A nanobody against the small subunit of acetolactate synthase 2

The surface we are looking at today is the edge of a β-sheet and the helix beside it, on the small subunit of acetolactate synthase 2 from a gammaproteobacterium. Our binder, a 126-residue nanobody, covered it with all three CDR loops. The structures were all modelled, so please hear every effect on binding as a prediction and not a measurement.

The target: MMHTFNIITLNQPAVVERLLRVVRHRSFAIHSLTVNAKDEQLTIELSVVGERPVEPLFNQIQKLYDVTNIGVTSSPPTSRIDS

The starting nanobody: EVQLVESGGGLVQPGGSLRLSCAASGRDIILQVMAWFRQAPGQEREFVAGITYFGGKTLYADSVRGRFTNSRDNSKNTLYLQMNSLRAEDTAVYYCAASLWLPRTGGRLPSTYDYWGQGTLVTVSS

Folding the sequences together gives this model.
């Protein structure tokens, strides 16, 4: 199952480090990460893969310092990938 | 693009019940928060009830707590409002609202929500 998070944070250097640490702690694998600075905020798109429920990861990211908005889209792996 | 369509409004007697529905269009979309607002003539939009996608956590305006039940079916992207013990003061156009984002605060504010339905009229009169 792939989960794509869209996250808005205050522009703080350690935010990305803490985010990645949370992902690893929850046993998800990182598929992709895009971080763009805009004004005083970071816009983050993070895709992860894992079989565990996404809700605990979502909640832990939501609680990180400086996270002001969070959304997630979940999709099953495509049939071409599952083969 | 998310589209919200309300239904279930109508005329009902005081003390009666109605059930509103709001169908959200869109594939593979998680609407992190969905809410009902209402607007009586000459009034600003008033928060009625909200519910989160994860955990189904509900929040109600004090004026409706105990009488209205907010719920959602995540598999159908549908929001419901069961309205019981209706009063004349509940007469309003009821709007469904949604956001792809779960903000840290502000779930009661109209500005939190990017998607809005067209509204469904509820009239409570004898």
């Amino acid at each position: 199952m792939m989960h794509t998070f869209n996250i808005i944070t205050l522009n703080q250097p350690a935010v990305v480090e803490r985010l990645l640490r949370v992902v690893r702690h929850r046993s998800f694998a990182i598929h992709s990460l895009t971080v763009n600075a805009k004004d005083e905020q970071l816009t983050i798109e993070l895709s992860v893969v894992g079989e565990r429920p996404v809700e605990p990861l979502f909640n832990q990211i939501q609680k990180l310092y400086d996270v002001t908005n969070i959304g997630v889209t979940s999709s099953p792996p495509t049939s071409r990938i599952d083969s | 693009e998310v589209q919200l369509v309300e239904s279930g409004g109508g005329l009902v007697q005081p003390g009666g019940s109605l059930r509103l529905s709001c169908a959200a269009s869109g594939r593979d979309i998680i609407l992190q928060v969905m809410a009902w607002f209402r607007q009586a003539p000459g009034q600003e939009r008033e928060f009625v009830a909200g519910i989160t996608y994860f955990g189904g956590k509900t929040l109600y305006a004090d004026s409706v707590r105990g009488r209205f039940t907010n719920s959602r079916d995540n598999s159908k992207n549908t929001l419901y409002l069961q309205m019981n013990s209706l009063r004349a003061e509940d007469t309003a156009v009821y709007y469904c609202a949604a956001s792809l984002w779960l903000p840290r605060t502000g779930g009661r504010l109209p500005s939190t929500y990017d998607y809005w339905g067209q509204g469904t009229l509820v009239t409570v009169s004898s």

Numbering runs sequentially along each chain, with no antibody scheme. A script chose the substitutions and made each mutant from the best design so far, which I will call the baseline. Every substitution was in the nanobody.

We began with D28→L and I30→N in CDR1, and L102→F in CDR3. D28 had grazed target T73 and S74, I30 had rested on V72, and L102 had lain against F58 while pairing its backbone with I70. Against the baseline, predicted binding was worse. No reliable pose emerged, and any of the three could have been responsible.

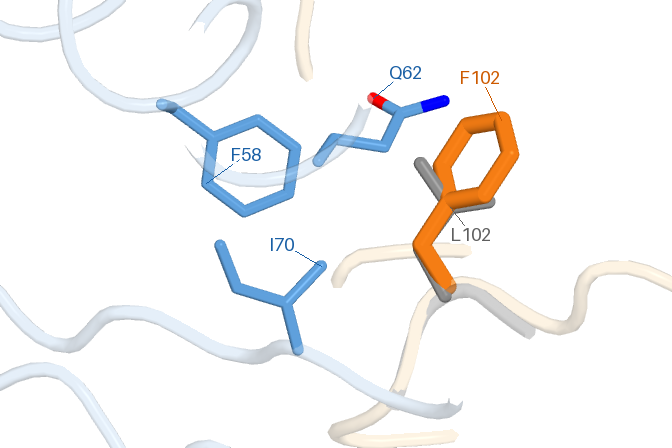
L102→F near target F58, Q62 and I70, with the old side chain gray, the new one orange and the target's residues blue. Throughout, dashed lines are the polar contacts of just the one model drawn; the description keeps to bonds found in a majority of the models.

Next came W101→Q, P103→R and R104→I, all in CDR3. W101 had covered target N6, I7, I8, N69 and I70, and P103 had brushed T68 and N69. R104 had hydrogen-bonded to the backbone of L64 and V67 and paired its own backbone with T68. Neither mutant nor baseline was clearly the better predicted binder, so the baseline stayed. The pose, however, was different: Q101 lay on target G71, V72 and T73, I104 lay on N69 and I70, and R103 skimmed F58 and I70. The tie therefore said little about these residues in the original pose.

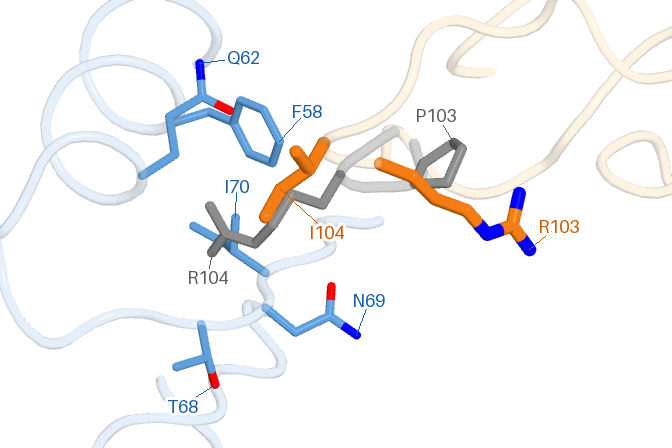
R104→I and P103→R near target F58, Q62 and T68 to I70, with the old binder laid onto the new pose.

In CDR2, F54→N replaced a ring that had nestled among target V54, E55, F58 and V72. Introducing it lowered predicted binding and left the placement uncertain. A small polar amide was probably a poor cover for this largely hydrophobic patch between helix and strand.

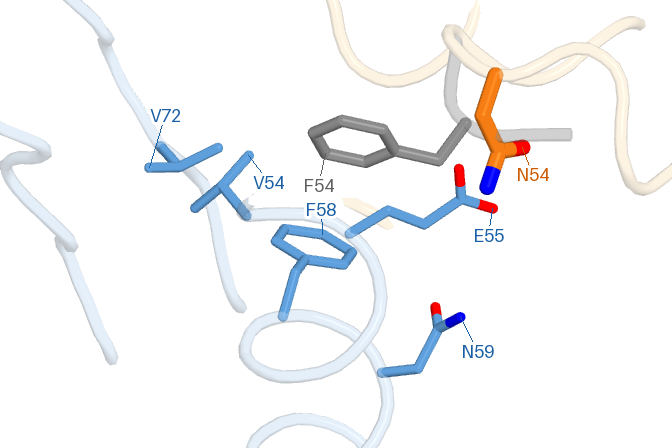
F54→N, laid onto the earlier pose, near target V54, E55, F58 and V72.

D28→P changed a residue at the rim, in only light contact with target T73 and S74. The mutant lost predicted affinity and had no dependable pose. Such faint contacts do not explain that, though proline may have constrained CDR1 unfavorably.

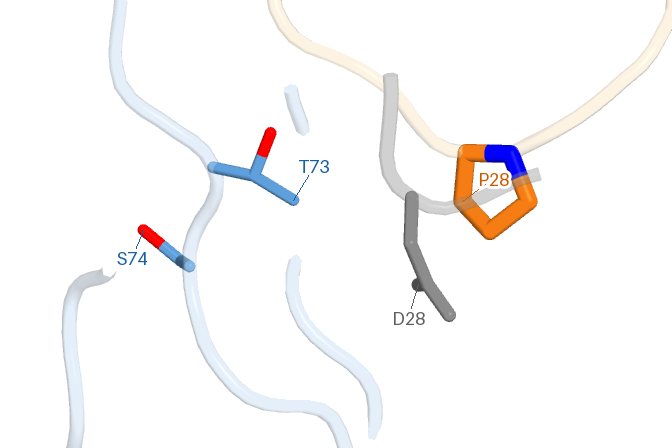
D28→P beside target T73 and S74.

Then Q32→I was paired with R104→I. Q32, in CDR1, had leaned on target F58 and G71, and R104 had bonded to the backbone of L64, V67 and T68. The computed comparison went against the mutant, which could not be placed with confidence. Isoleucine has no side-chain hydrogen bonds to offer, a plausible cost, but the two effects could not be separated.

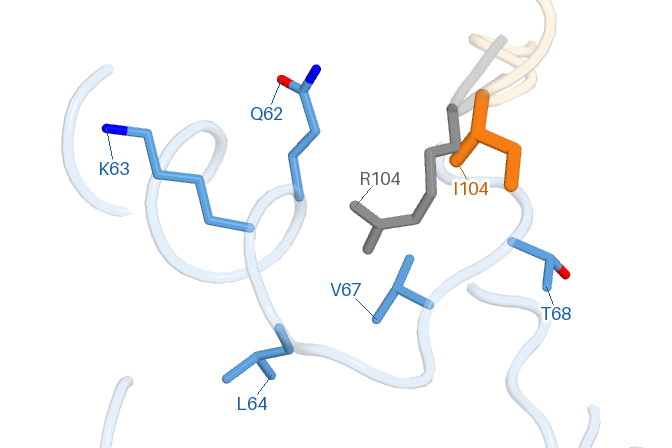
R104→I near target Q62, L64, V67 and T68.

W101→Q was also tried alone, removing the indole from target N6, I7, I8, N69 and I70. Of the two designs, the baseline was the better predicted binder. The mutant found no settled pose, which suggests that this stretch of sheet needed nonpolar cover that glutamine could not give.

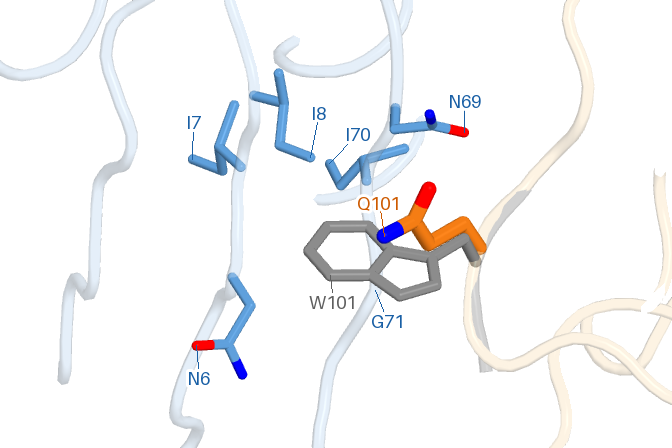
W101→Q, laid onto the earlier pose, near target N6 to I8 and N69 to G71.

Another mutant combined D28→N, I30→H and W101→I, at positions that had touched target T73 and S74, V72, and the patch around I8 and I70, respectively. Introducing them reduced predicted binding, and the pose was unreliable. Isoleucine kept position 101 nonpolar, but with two CDR1 changes alongside, we could not judge it individually.

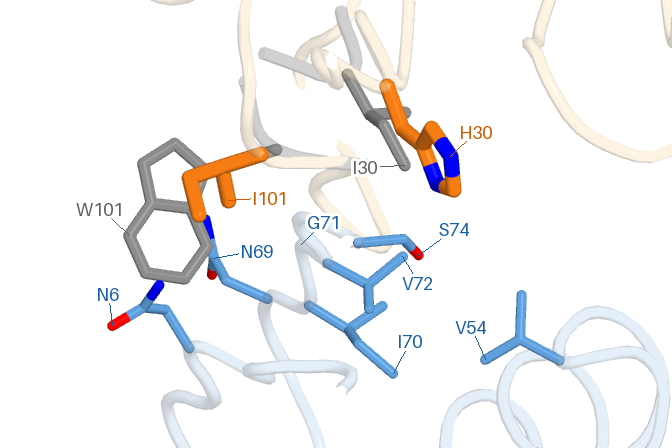
W101→I and I30→H near target N6, V54 and N69 to V72.

L102→W enlarged the residue that had sat against target F58 and paired its backbone with I70. This mutant gave up predicted affinity, with no convincing pose. My inference is that the indole was too bulky to fit beside the helix while keeping that pairing.

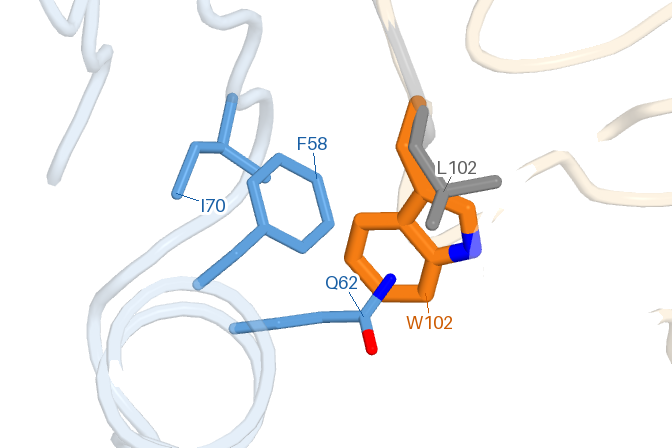
L102→W near target F58, Q62 and I70.

Now take Q32→I, W101→F and L102→P together. Q32 and L102 had both touched target F58, W101 had covered the sheet, and L102 had also made the backbone link to I70. Predicted binding came out below the baseline's, without a trustworthy pose. Proline lacks a backbone NH and so is a natural suspect at a strand pairing, although it was not isolated.

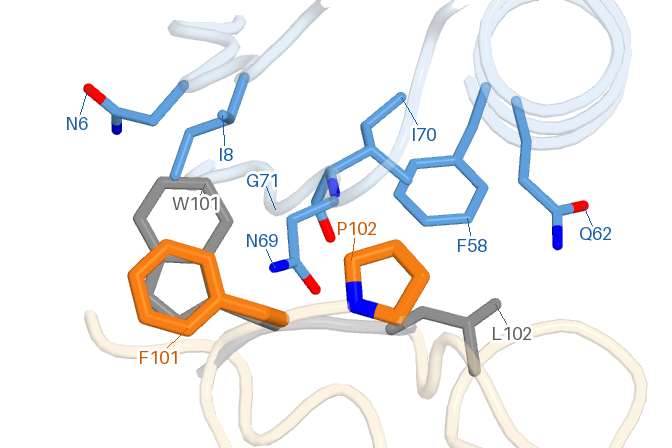
W101→F and L102→P, laid onto the earlier pose, near target N6, I8, F58 and I70.

I30→L, G55→K and R104→Q involved all three loops. I30 had rested on target V72, G55 had just reached E55, and R104 had bonded to L64, V67 and T68. The prediction preferred the baseline, and the mutant's placement was unresolved. Glutamine may have been too short to stand in for arginine, and any attraction between the lysine and target E55 evidently did not compensate for the costs.

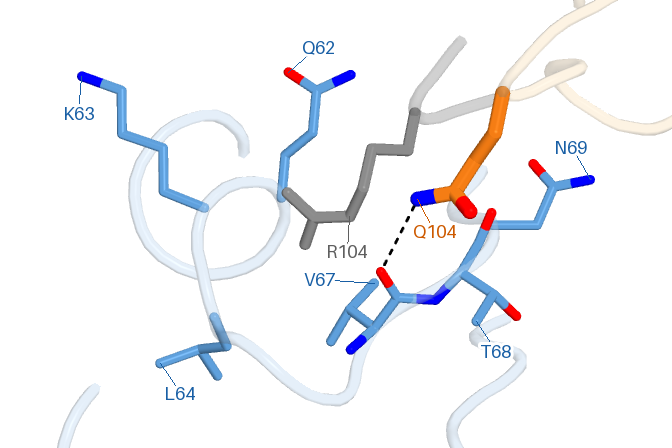
R104→Q near target Q62 to L64 and V67 to N69.

W101→L put a smaller side chain where the indole had spanned target N6, I7, I8, N69 and I70. Introducing it raised predicted binding by a large margin, and it became the baseline. L101 lay on N6, N69 and I70, while nanobody F54 lost its contact with target V54. Notice that the gain came with less contact. Leucine perhaps let the loop seat more comfortably than tryptophan did, while supplying the nonpolar surface that glutamine lacked.

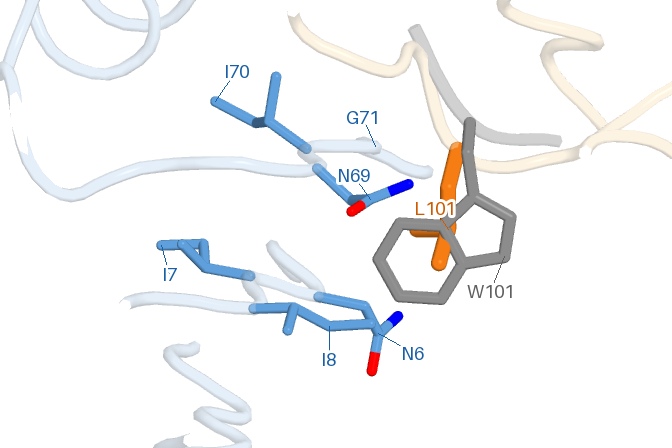
W101→L near target N6 to I8 and N69 to G71.

On that background came L100→R, L102→G and R104→H. L100 had skimmed target I70 and G71, and L102 had touched F58 and paired with I70. R104 now bonded to the backbone of Q62, L64, Y65, V67 and T68, and lay against Y65 and T68. The mutant lost a great deal of predicted affinity and had no credible pose. Histidine lacks arginine's reach and glycine may have loosened the loop, but the blame could not be divided.

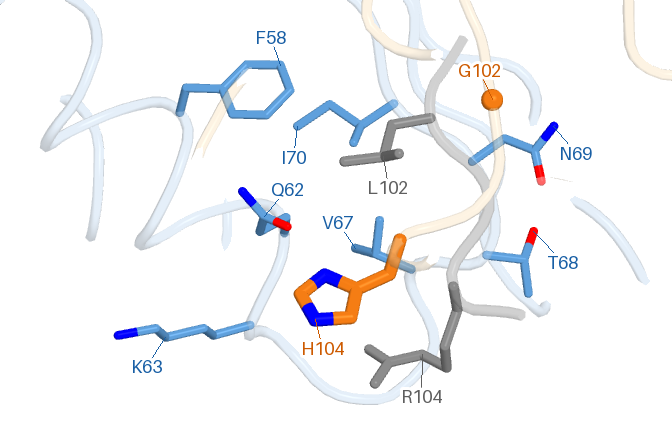
R104→H and L102→G near target F58, Q62 and V67 to I70.

Q32→L exchanged the amide lying on target F58 and G71 for a hydrocarbon. Relative to the baseline, predicted binding was far worse, and no firm pose was found. Even beside an aromatic ring, the position seemed to need glutamine's polar tip or unbranched shape, which also fits the mutants carrying isoleucine there.

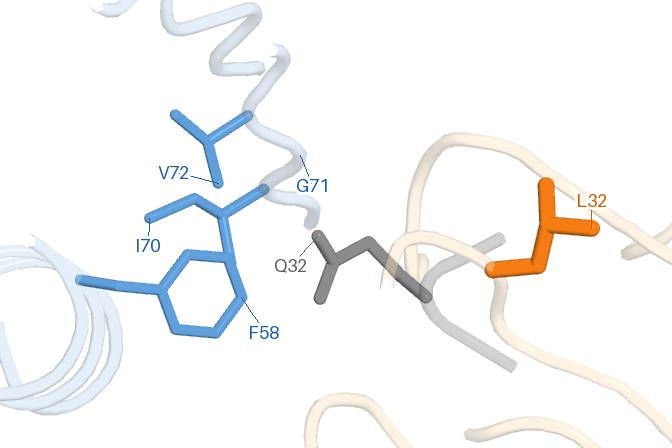
Q32→L, laid onto the earlier pose, near target F58 and I70 to V72.

We then had I29→R, I30→T and L100→N. I29 had made no consistent contact, I30 had rested on target V72, and L100 had brushed I70 and G71. Of the two designs, the mutant was the better predicted binder, and it took over as baseline. T30 hydrogen-bonded to the backbone of target V72, and its own backbone bonded to T73. Nanobody Q32 gained a bond to the V72 backbone too, and F54 regained target V54. R29 grazed N6 and T73, while N100 kept the old light contacts. Satisfying the strand's exposed backbone probably helped, though no single substitution can take the credit.

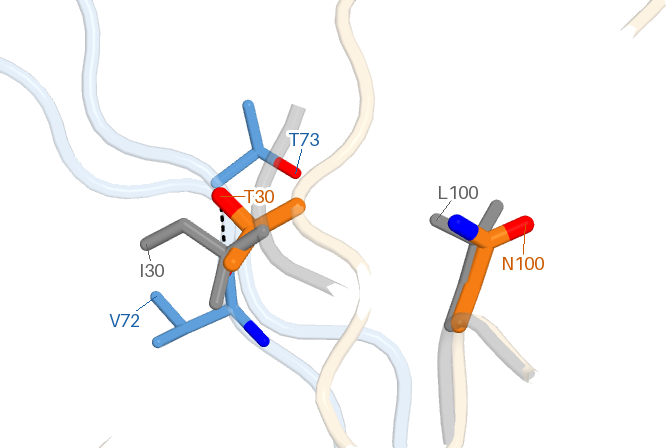
I30→T and L100→N with target V72 and T73.

G55→P altered the CDR2 glycine at the fringe of target E55. Introducing it weakened predicted binding. P55 still brushed E55, and nanobody R29 even gained a hydrogen bond to target N6, so the contacts do not account for the loss. The turn may have needed glycine's backbone freedom.

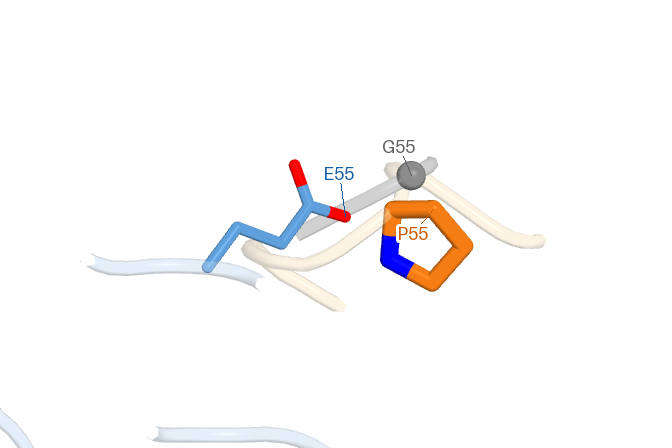
G55→P beside target E55.

D28→M and G55→F changed two peripheral residues, which had lightly touched target T73 and E55, respectively. The mutant's predicted affinity fell sharply, and its pose was uncertain. Either change could have done it, as both positions had fared poorly under proline alone.

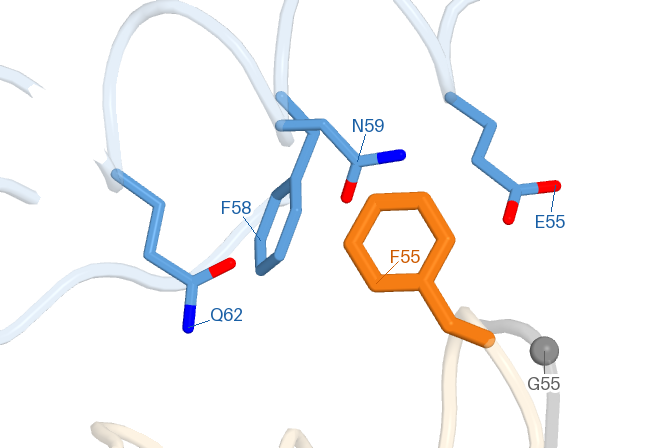
G55→F, laid onto the earlier pose, near target E55, F58, N59 and Q62.

L102→E arrived with G107→R. L102 had lain on target F58 and paired with I70, whereas G107, further along CDR3, had no lasting contact. The computed comparison favored the mutant, which became the baseline. E102 kept the backbone pairing and traded the F58 contact for a hydrogen bond to target Q62. A slender side chain with a polar end may have suited this spot better than a bulky ring. R107 made no consistent contact, but an indirect contribution remained possible.

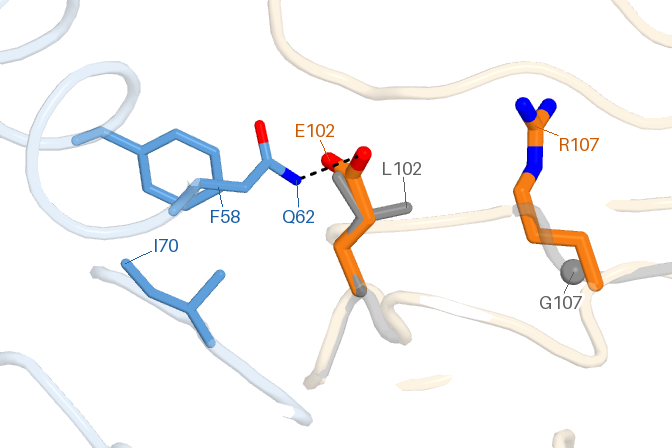
L102→E and G107→R, with target F58, Q62 and I70.

R29→H was paired with K57→W. R29 had grazed target N6 and T73, and K57, in CDR2, had grazed Q62. The better predicted binder of the two was the baseline. H29 kept the same faint contacts, while W57 had no regular contact at all. Losing two positive charges may have mattered, but the contacts offered little explanation.

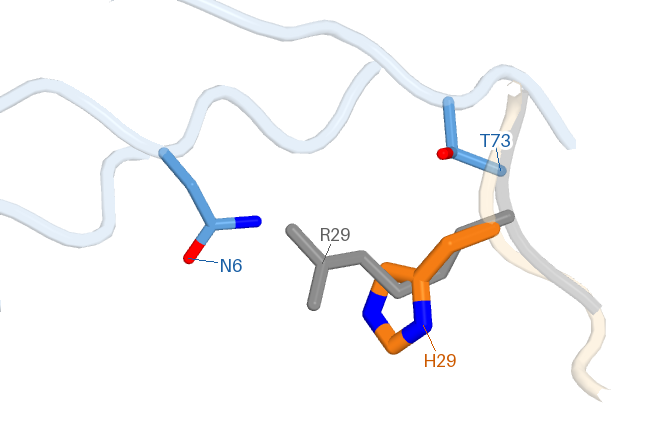
R29→H near target N6 and T73.

The best design overall therefore carried I29→R, I30→T, L100→N, W101→L, L102→E and G107→R. Its predicted binding was far better than the starting nanobody's, and its interface was modelled with confidence.

Its sequence: EVQLVESGGGLVQPGGSLRLSCAASGRDRTLQVMAWFRQAPGQEREFVAGITYFGGKTLYADSVRGRFTNSRDNSKNTLYLQMNSLRAEDTAVYYCAASNLEPRTGRRLPSTYDYWGQGTLVTVSS

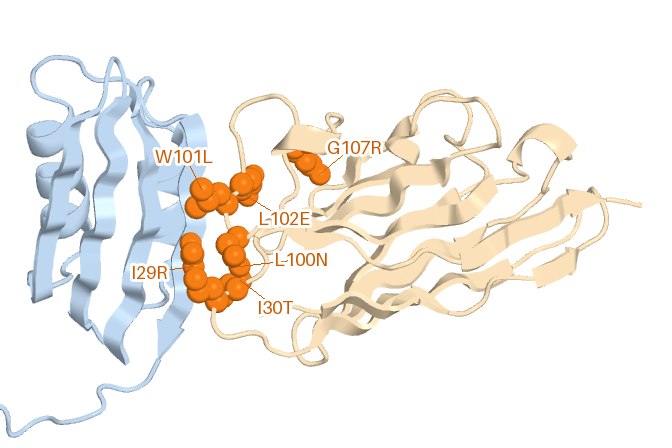
The final complex, with the target pale blue, the nanobody pale orange and the side chains that differ from the start as orange spheres.

So what does this target want? The predictions favor a binder that hydrogen-bonds along its exposed backbone. Nanobody positions 102 and 104 paired with target I70 and T68, while T30 and Q32 offered polar side chains to the backbone of V72. At 104 they favor a long donor, arginine, which reached the backbone of target Q62, L64 and V67. At 102 they favor glutamate bonding to Q62, though that was seen only alongside R107.

Around those bonds, the predictions favor well-fitted nonpolar cover: phenylalanine at 54 against target V54, E55, F58 and V72, and leucine at 101, which in the final model lay on N6, I8, N69 and I70. They argue against small or polar amides at those two positions, tryptophan at 101 or 102, and leucine at 32. They also favor leaving nanobody D28 and G55 alone, and especially keeping proline out, however lightly those residues touched the target.